# Nanobody substitutions at the surface of MJ1419

The target was MJ1419, an archaeal protein of the UPF0147 family.

Target sequence: MVFGSAASEKTPEEILKGVALMLDEIINDTTVPRNIRAAAEKAKEAVLKEGEEPIVRSATAIHILDEISNDPNMPLHTRTQIWSIVSELERVK

Starting nanobody: QVQLQESGGGLVQPGSSLRLSCAASGFTFSEYDMHWVRQAPGKGPEWVSIIFYDGSETNYATSVKGRFSISRDNPSKTLYLQMNSLRPEDSAVYYCARGNKGGRGIMRLRELMAYRGQGTQVTVSS

Folding the sequences together gives this model.
């Protein structure tokens, strides 16, 4: 199956589930400082929160990740991971 | 007077490769992260890739990872996107966009669209 522009056809739930997996990569990376892994955990909780509208879950997760985006201790590879996660979250309508 | 000028698009068959270029002027290119974004007709914009100001890190949308490669040449102030194994779903106008200075913070997709060039059309069709 080709996943090229299929991202524009994903449901909000499919996007949010994919984001949760991307956040797990940060959460499980022991080279990432604890405060950054904790923020990724909170963002994952927001993404998976039952009873909230997908756009609210997305906005909450983006806010959490934006607050840590300028942390000087964030590894460079983590910064690009967070950028790709936020980019996915912005697709949620 | 930030200027970004994309080139290298065209009409190609599925499975083909293309290399896009982006010429930058009006700012200190080597201080800014750079991105590719794309927009297909009738669809919202989609982020494609990022490269840090010094080239030290890259990342890609899951839809293109393993097929596309972003690079930059800071002396010539040029950003590149090598696109391999092109699919009809990759058809879009491709834009380069200036990101944040020094790999700091997060720039939202709509902000990237505000800092983009005029774009280059890529059409993948049999």
């Amino acid at each position: 199956m080709v996943f090229g522009s299929a991202a524009s056809e994903k449901t909000p739930e499919e996007i949010l589930k994919g984001v949760a997996l991307m956040l797990d990569e940060i959460i499980n990376d022991t080279t990432v400082p604890r405060n950054i892994r904790a923020a990724a955990e909170k963002a994952k909780e927001a993404v998976l929160k039952e009873g909230e509208e997908p756009i609210v879950r997305s906005a909450t997760a983006i806010h959490i990740l934006d607050e840590i985006s300028n942390d000087p201790n964030m590894p460079l590879h983590t910064r690009t991971q967070i950028w790709s996660i936020v980019s996915e979250l912005e697709r949620v309508k | 007077q930030v200027q970004l000028q994309e080139s290298g698009g065209g009409l190609v068959q599925p499975g083909s490769s293309l290399r896009l270029s982006c010429a930058a002027s009006g700012f200190t290119f080597s201080e800014y992260d750079m991105h590719w974004v794309r927009q297909a007709p009738g669809k919202g914009p989609e982020w494609v890739s990022i490269i840090f100001y010094d080239g030290s890190e890259t990342n890609y949308a899951t839809s293109v990872k393993g097929r596309f490669s972003i690079s930059r040449d800071n002396p010539s102030k040029t950003l590149y996107l090598q696109m391999n194994s092109l699919r009809p779903e990759d058809s879009a106008v491709y834009y380069c966009a200036r990101g944040n200075k020094g790999g700091r913070g997060i720039m939202r997709l709509r902000e990237l669209m505000a800092y983009r060039g005029q774009g280059t059309q890529v059409t993948v069709s049999s």

The site was largely helical. Target Trp83 lay against binder His35, Trp47, Ile50 and Leu112, while the binder's CDR2 loop covered target Leu76, His77, Arg79 and Thr80. Numbering is sequential along each chain, without an antibody scheme. All structures and outcomes here were predicted, and none was measured. Each candidate was compared with the incumbent, the best design up to that point.

## 1. R104G

R104G, in CDR3, was computed to be unfavorable. The arginine had only grazed target Asn70 and Arg79, yet the candidate could not be placed reliably. Such light contacts do not explain the result, although glycine may have loosened the loop.

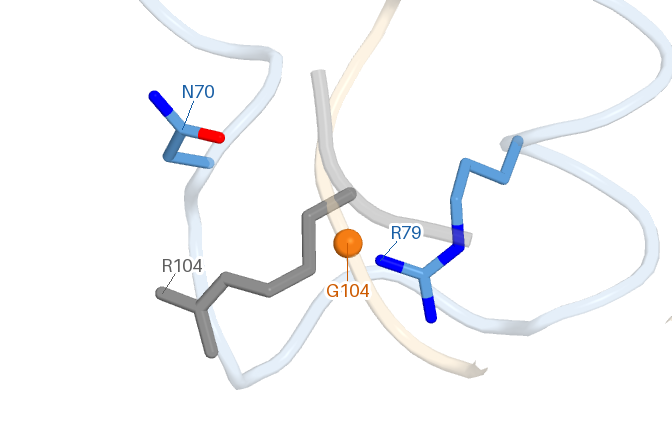
R104G is shown beside target Asn70 and Arg79, with the old side chain gray, the new one orange and target residues blue. Dashes in these pictures mark polar contacts in a single prediction; a bond that most other predictions lack is treated as absent in the text.

## 2. I50H+F52Q

The CDR2 pair I50H+F52Q was computed to be unfavorable. Binder Ile50 had rested on target Thr80 and Trp83, and binder Phe52 on Leu76, Arg79 and Thr80. No dependable binding mode remained, perhaps because polar replacements suited this patch poorly; their individual effects were unresolved.

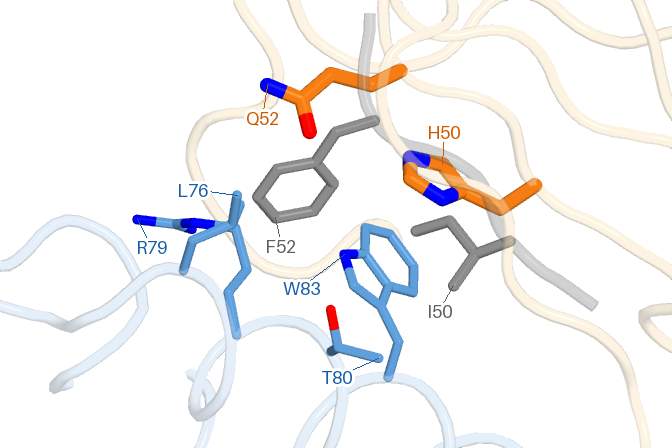
I50H+F52Q is shown with target Leu76, Arg79, Thr80 and Trp83.

## 3. R108K

For R108K, in CDR3, the computed outcome was unfavorable. Arginine had contacted target Ile62 and formed a salt bridge with Glu90, whereas lysine left the placement uncertain. Charge alone apparently could not replace the broad guanidinium group.

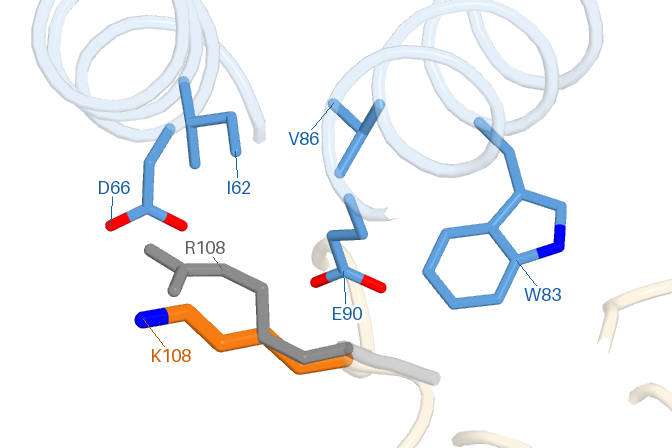
R108K appears with target Ile62, Asp66 and Glu90.

## 4. M107Y

M107Y, in CDR3, was computed to be roughly neutral and was not kept. Methionine had skimmed target Trp83, and tyrosine packed against it, but the closer contact brought no clear advantage.

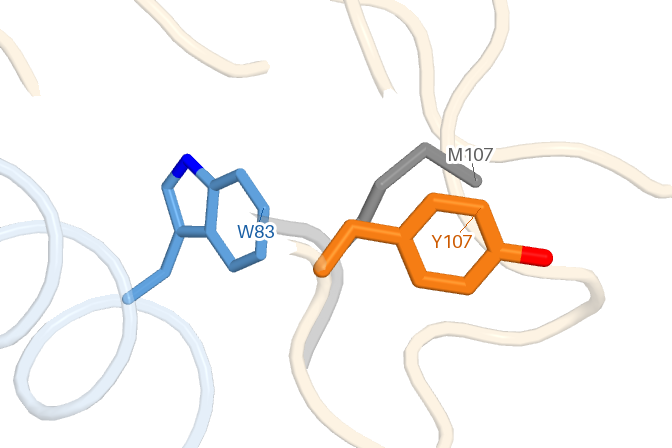
M107Y is drawn beside target Trp83.

## 5. G103D+G105L

Together, G103D+G105L were computed to be unfavorable. In CDR3, Gly103 had brushed target Arg79, and the Gly105 backbone had hydrogen-bonded to target Asn70. The candidate gave no trustworthy complex, possibly because one or both added side chains crowded the loop.

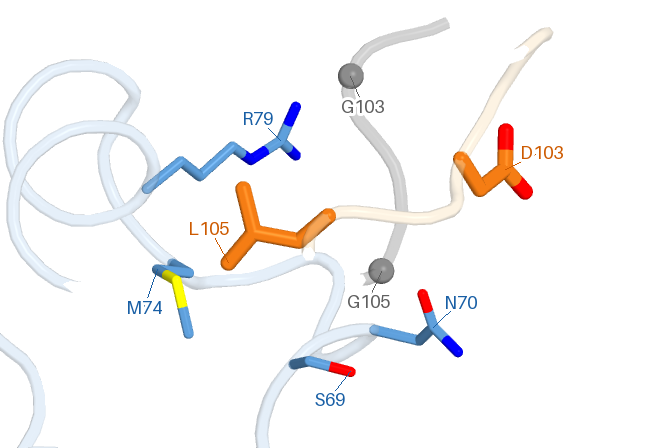
G103D+G105L is shown with target Ser69, Asn70, Met74 and Arg79.

## 6. I106L

The computed effect of I106L was about neutral, leaving the incumbent in place. This CDR3 residue kept target Asp66 and Val86 as neighbors and traded Ser69 for Trp83, apparently an even exchange between similar hydrophobic side chains.

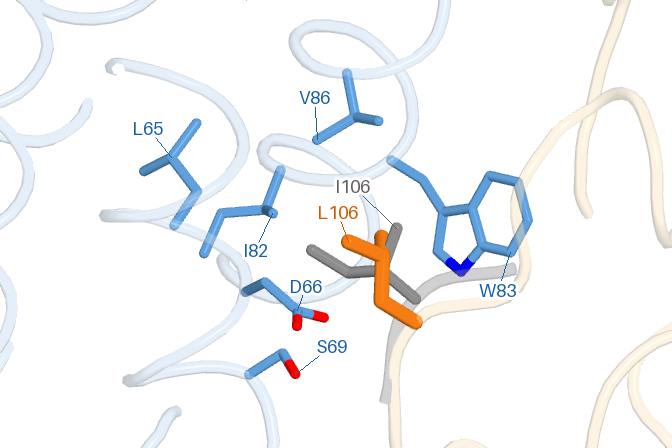
I106L appears with target Asp66, Ser69, Trp83 and Val86.

## 7. M107F

M107F was computed to be favorable and was adopted. Where methionine had only skimmed target Trp83, phenylalanine nestled among Ser69, Arg79, Ile82, Trp83 and Val86, its backbone hydrogen-bonded to Asp66. This pocket seemed to suit a ring without tyrosine's hydroxyl.

Nearby, binder Gly105 gained a backbone hydrogen bond to target Arg79, binder Arg108 switched its salt bridge from target Glu90 to Asp66, and binder Ile106 lost its packing against target Val86.

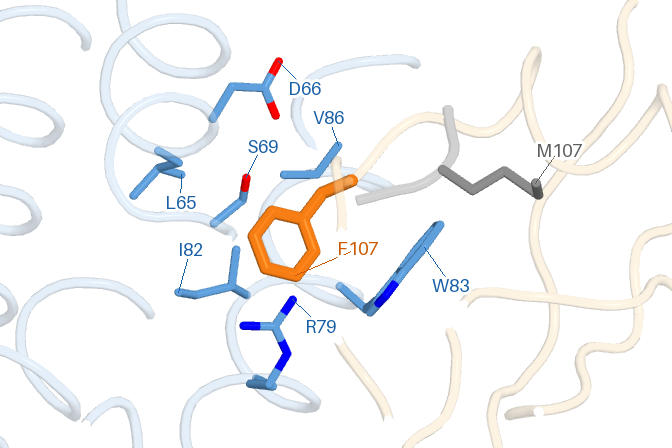
M107F is shown among target Asp66, Ser69, Arg79, Ile82, Trp83 and Val86.

## 8. K101P+I106T

The CDR3 pair K101P+I106T was computed to be favorable, and both substitutions were carried forward. Binder Thr106 hydrogen-bonded to target Asp66, where isoleucine had merely packed; a hydroxyl is a natural partner for a carboxylate. Binder position 101 made no stable contact before or after, though proline may have stiffened the loop. Binder Phe107 also reached target Met74, while binder Leu109 lost its backbone bond to target Glu90. Neither substitution could be credited alone.

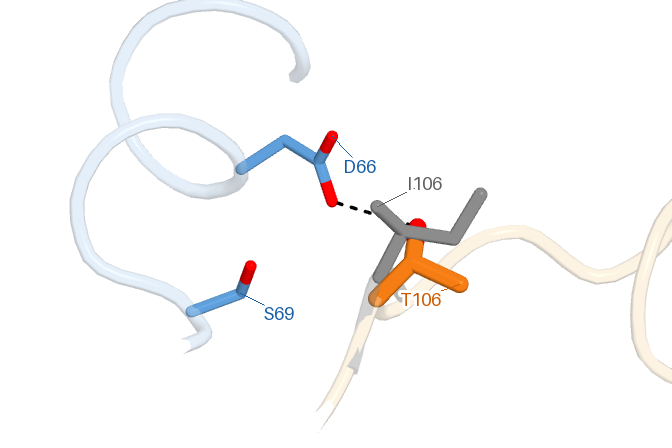
I106T is drawn with target Asp66 and Ser69.

## 9. R104G+T106I

R104G+T106I was computed to be strongly unfavorable. Binder position 104 stayed in light contact, but Ile106 could not keep threonine's hydrogen bond to target Asp66. The backbone bonds from binder Gly105 to target Arg79 and binder Phe107 to target Asp66 also vanished, as did packing on target Met74, suggesting that the pair unsettled the loop.

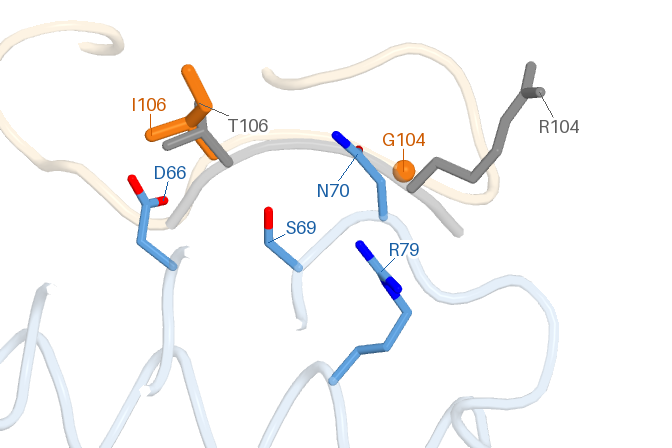
R104G+T106I appears with target Asp66, Ser69, Asn70 and Arg79.

## 10. G105S

An unfavorable outcome was computed for G105S. The glycine backbone had hydrogen-bonded to target Ser69, Asn70 and Arg79, whereas serine only brushed them. Even a small side chain appeared to prevent that close approach.

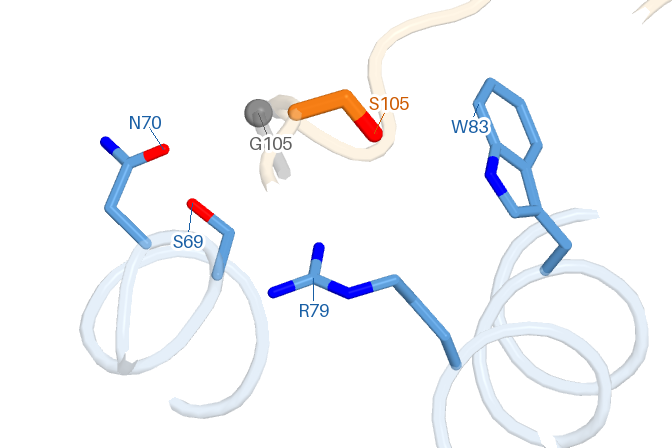
G105S is shown with target Ser69, Asn70, Arg79 and Trp83.

## 11. L109N

L109N, in CDR3, was computed to be unfavorable. Leucine had lightly touched target Trp83 and Glu90. Asparagine restored a backbone hydrogen bond to Glu90, but binder Phe107 lost its bond to target Asp66, plausibly the more valuable one.

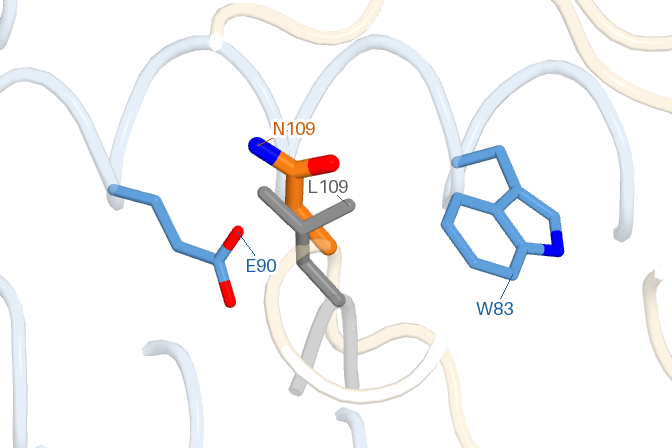
L109N is drawn beside target Trp83 and Glu90.

## 12. F107I

With F107I, the computed result was unfavorable. Isoleucine retained most pocket contacts but lost target Met74 and the backbone bond to Asp66, and binder Gly105 lost its bond to target Asn70. A shorter, branched side chain probably filled the pocket less well.

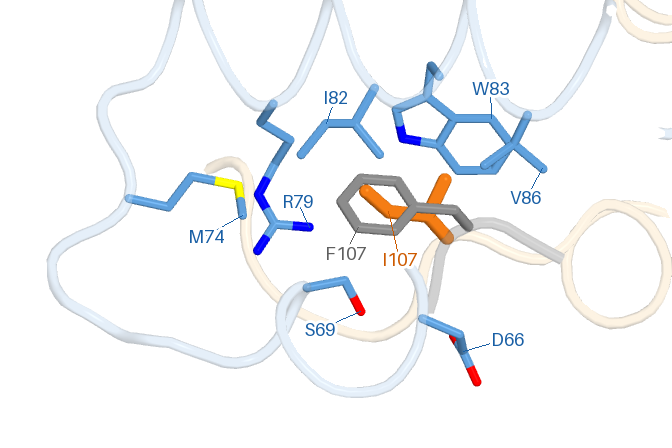
F107I appears among target Asp66, Met74, Arg79, Ile82 and Trp83.

## 13. T58L

T58L, in CDR2, was computed to be favorable, and this candidate became the incumbent. Threonine and leucine alike only grazed target Thr80, so the contacts did not explain the gain.

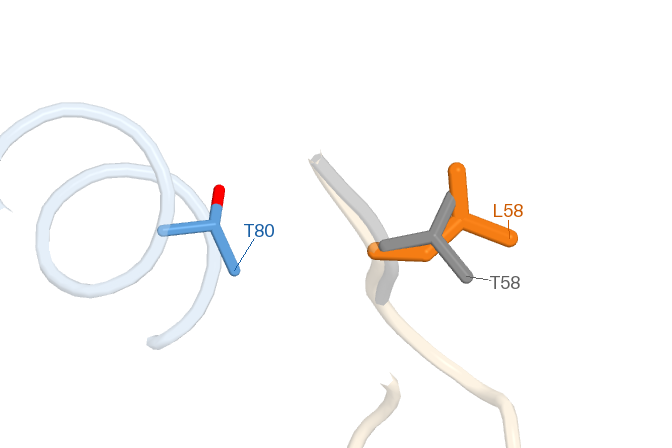
T58L is shown beside target Thr80.

## 14. R104F+F107Y

The combination R104F+F107Y was computed to be unfavorable. Binder Phe104 kept arginine's contact with target Pro72 and added Arg79. Binder Tyr107 hydrogen-bonded to target Arg79 but lost Met74 and the backbone bond to Asp66. Binder Gly105 and Thr106 lost their bonds to target Arg79 and Asp66, respectively. Accommodating the hydroxyl may have shifted the loop, although either substitution could have contributed.

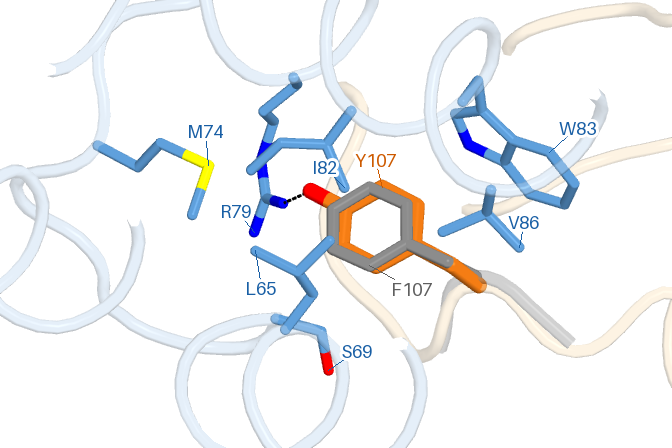
F107Y is drawn with target Ser69, Met74, Arg79, Ile82 and Trp83.

## 15. R104F+F107G

A strongly unfavorable result was computed for R104F+F107G. Binder Phe104 no longer packed on target Pro72 and only grazed Arg79, while binder Gly107 scarcely reached target Trp83. Binder Arg108 regained its salt bridge to target Glu90, but binder Gly105 lost its bond to target Asn70. The emptied pocket was a likely cause, though not tested separately.

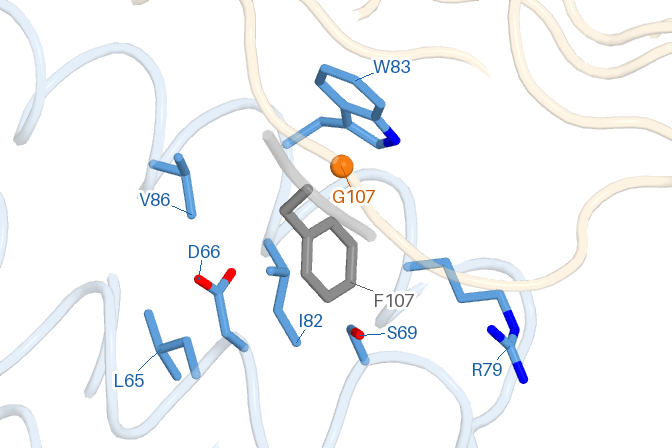
F107G appears with target Asp66, Ser69, Arg79, Ile82 and Trp83.

## 16. F107P

F107P was computed to be highly unfavorable. Phenylalanine had filled the pocket and bonded to target Asp66; with proline, no credible arrangement emerged. Proline lacks both an aromatic ring and a backbone NH, so it probably compromised packing and hydrogen bonding together.

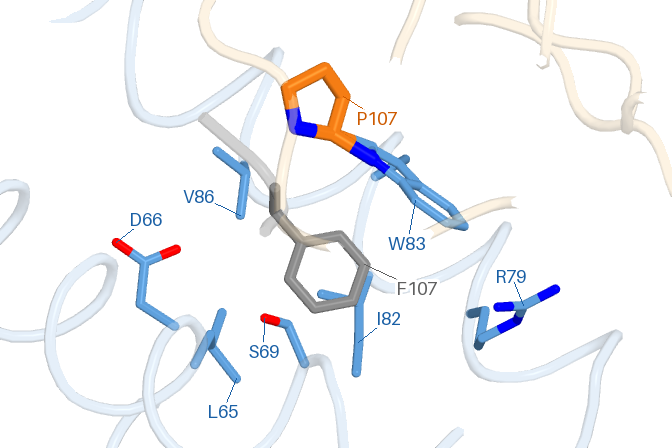
F107P is shown with target Asp66, Ser69, Arg79, Ile82 and Trp83.

## The final design and what the predictions favor

The best design was candidate 13, carrying T58L+K101P+I106T+M107F. It was computed to be far more favorable than the start, with moderate confidence in its predicted interface.

Final nanobody: QVQLQESGGGLVQPGSSLRLSCAASGFTFSEYDMHWVRQAPGKGPEWVSIIFYDGSELNYATSVKGRFSISRDNPSKTLYLQMNSLRPEDSAVYYCARGNPGGRGTFRLRELMAYRGQGTQVTVSS

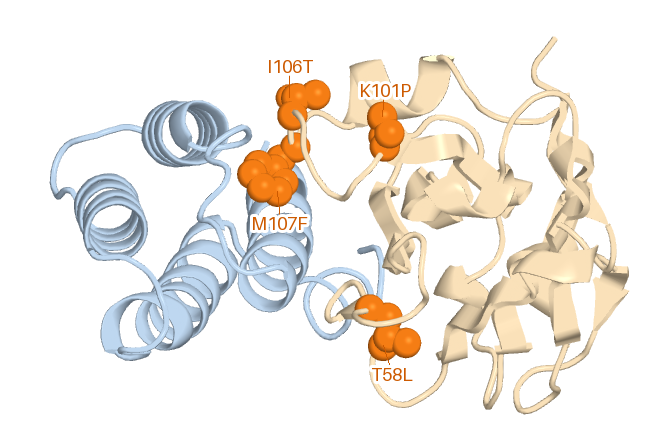
The final complex is shown with the target pale blue, the binder pale orange and side chains that differ from the start as orange spheres.

The predictions favor phenylalanine at binder position 107, seated among target Ser69, Met74, Arg79, Ile82 and Trp83. Around it, they favor glycine at 105, whose backbone reaches target Asn70 and Arg79, and partners for target Asp66: the Phe107 backbone, arginine at 108 and threonine at 106, which was adopted together with Pro101. Binder His35, Trp47, Ile50, Phe52 and Leu112 supply aromatic and aliphatic cover for the helix bearing target Trp83. Leucine at binder position 58 is also preferred, for no evident reason.

On the binder, the predictions argue against smaller residues or tyrosine in place of Phe107, a side chain at 105, glycine at 104, lysine at 108, asparagine at 109 and paired polar replacements at 50 and 52. They also disfavor new hydrogen bonds gained at the expense of those to target Asp66.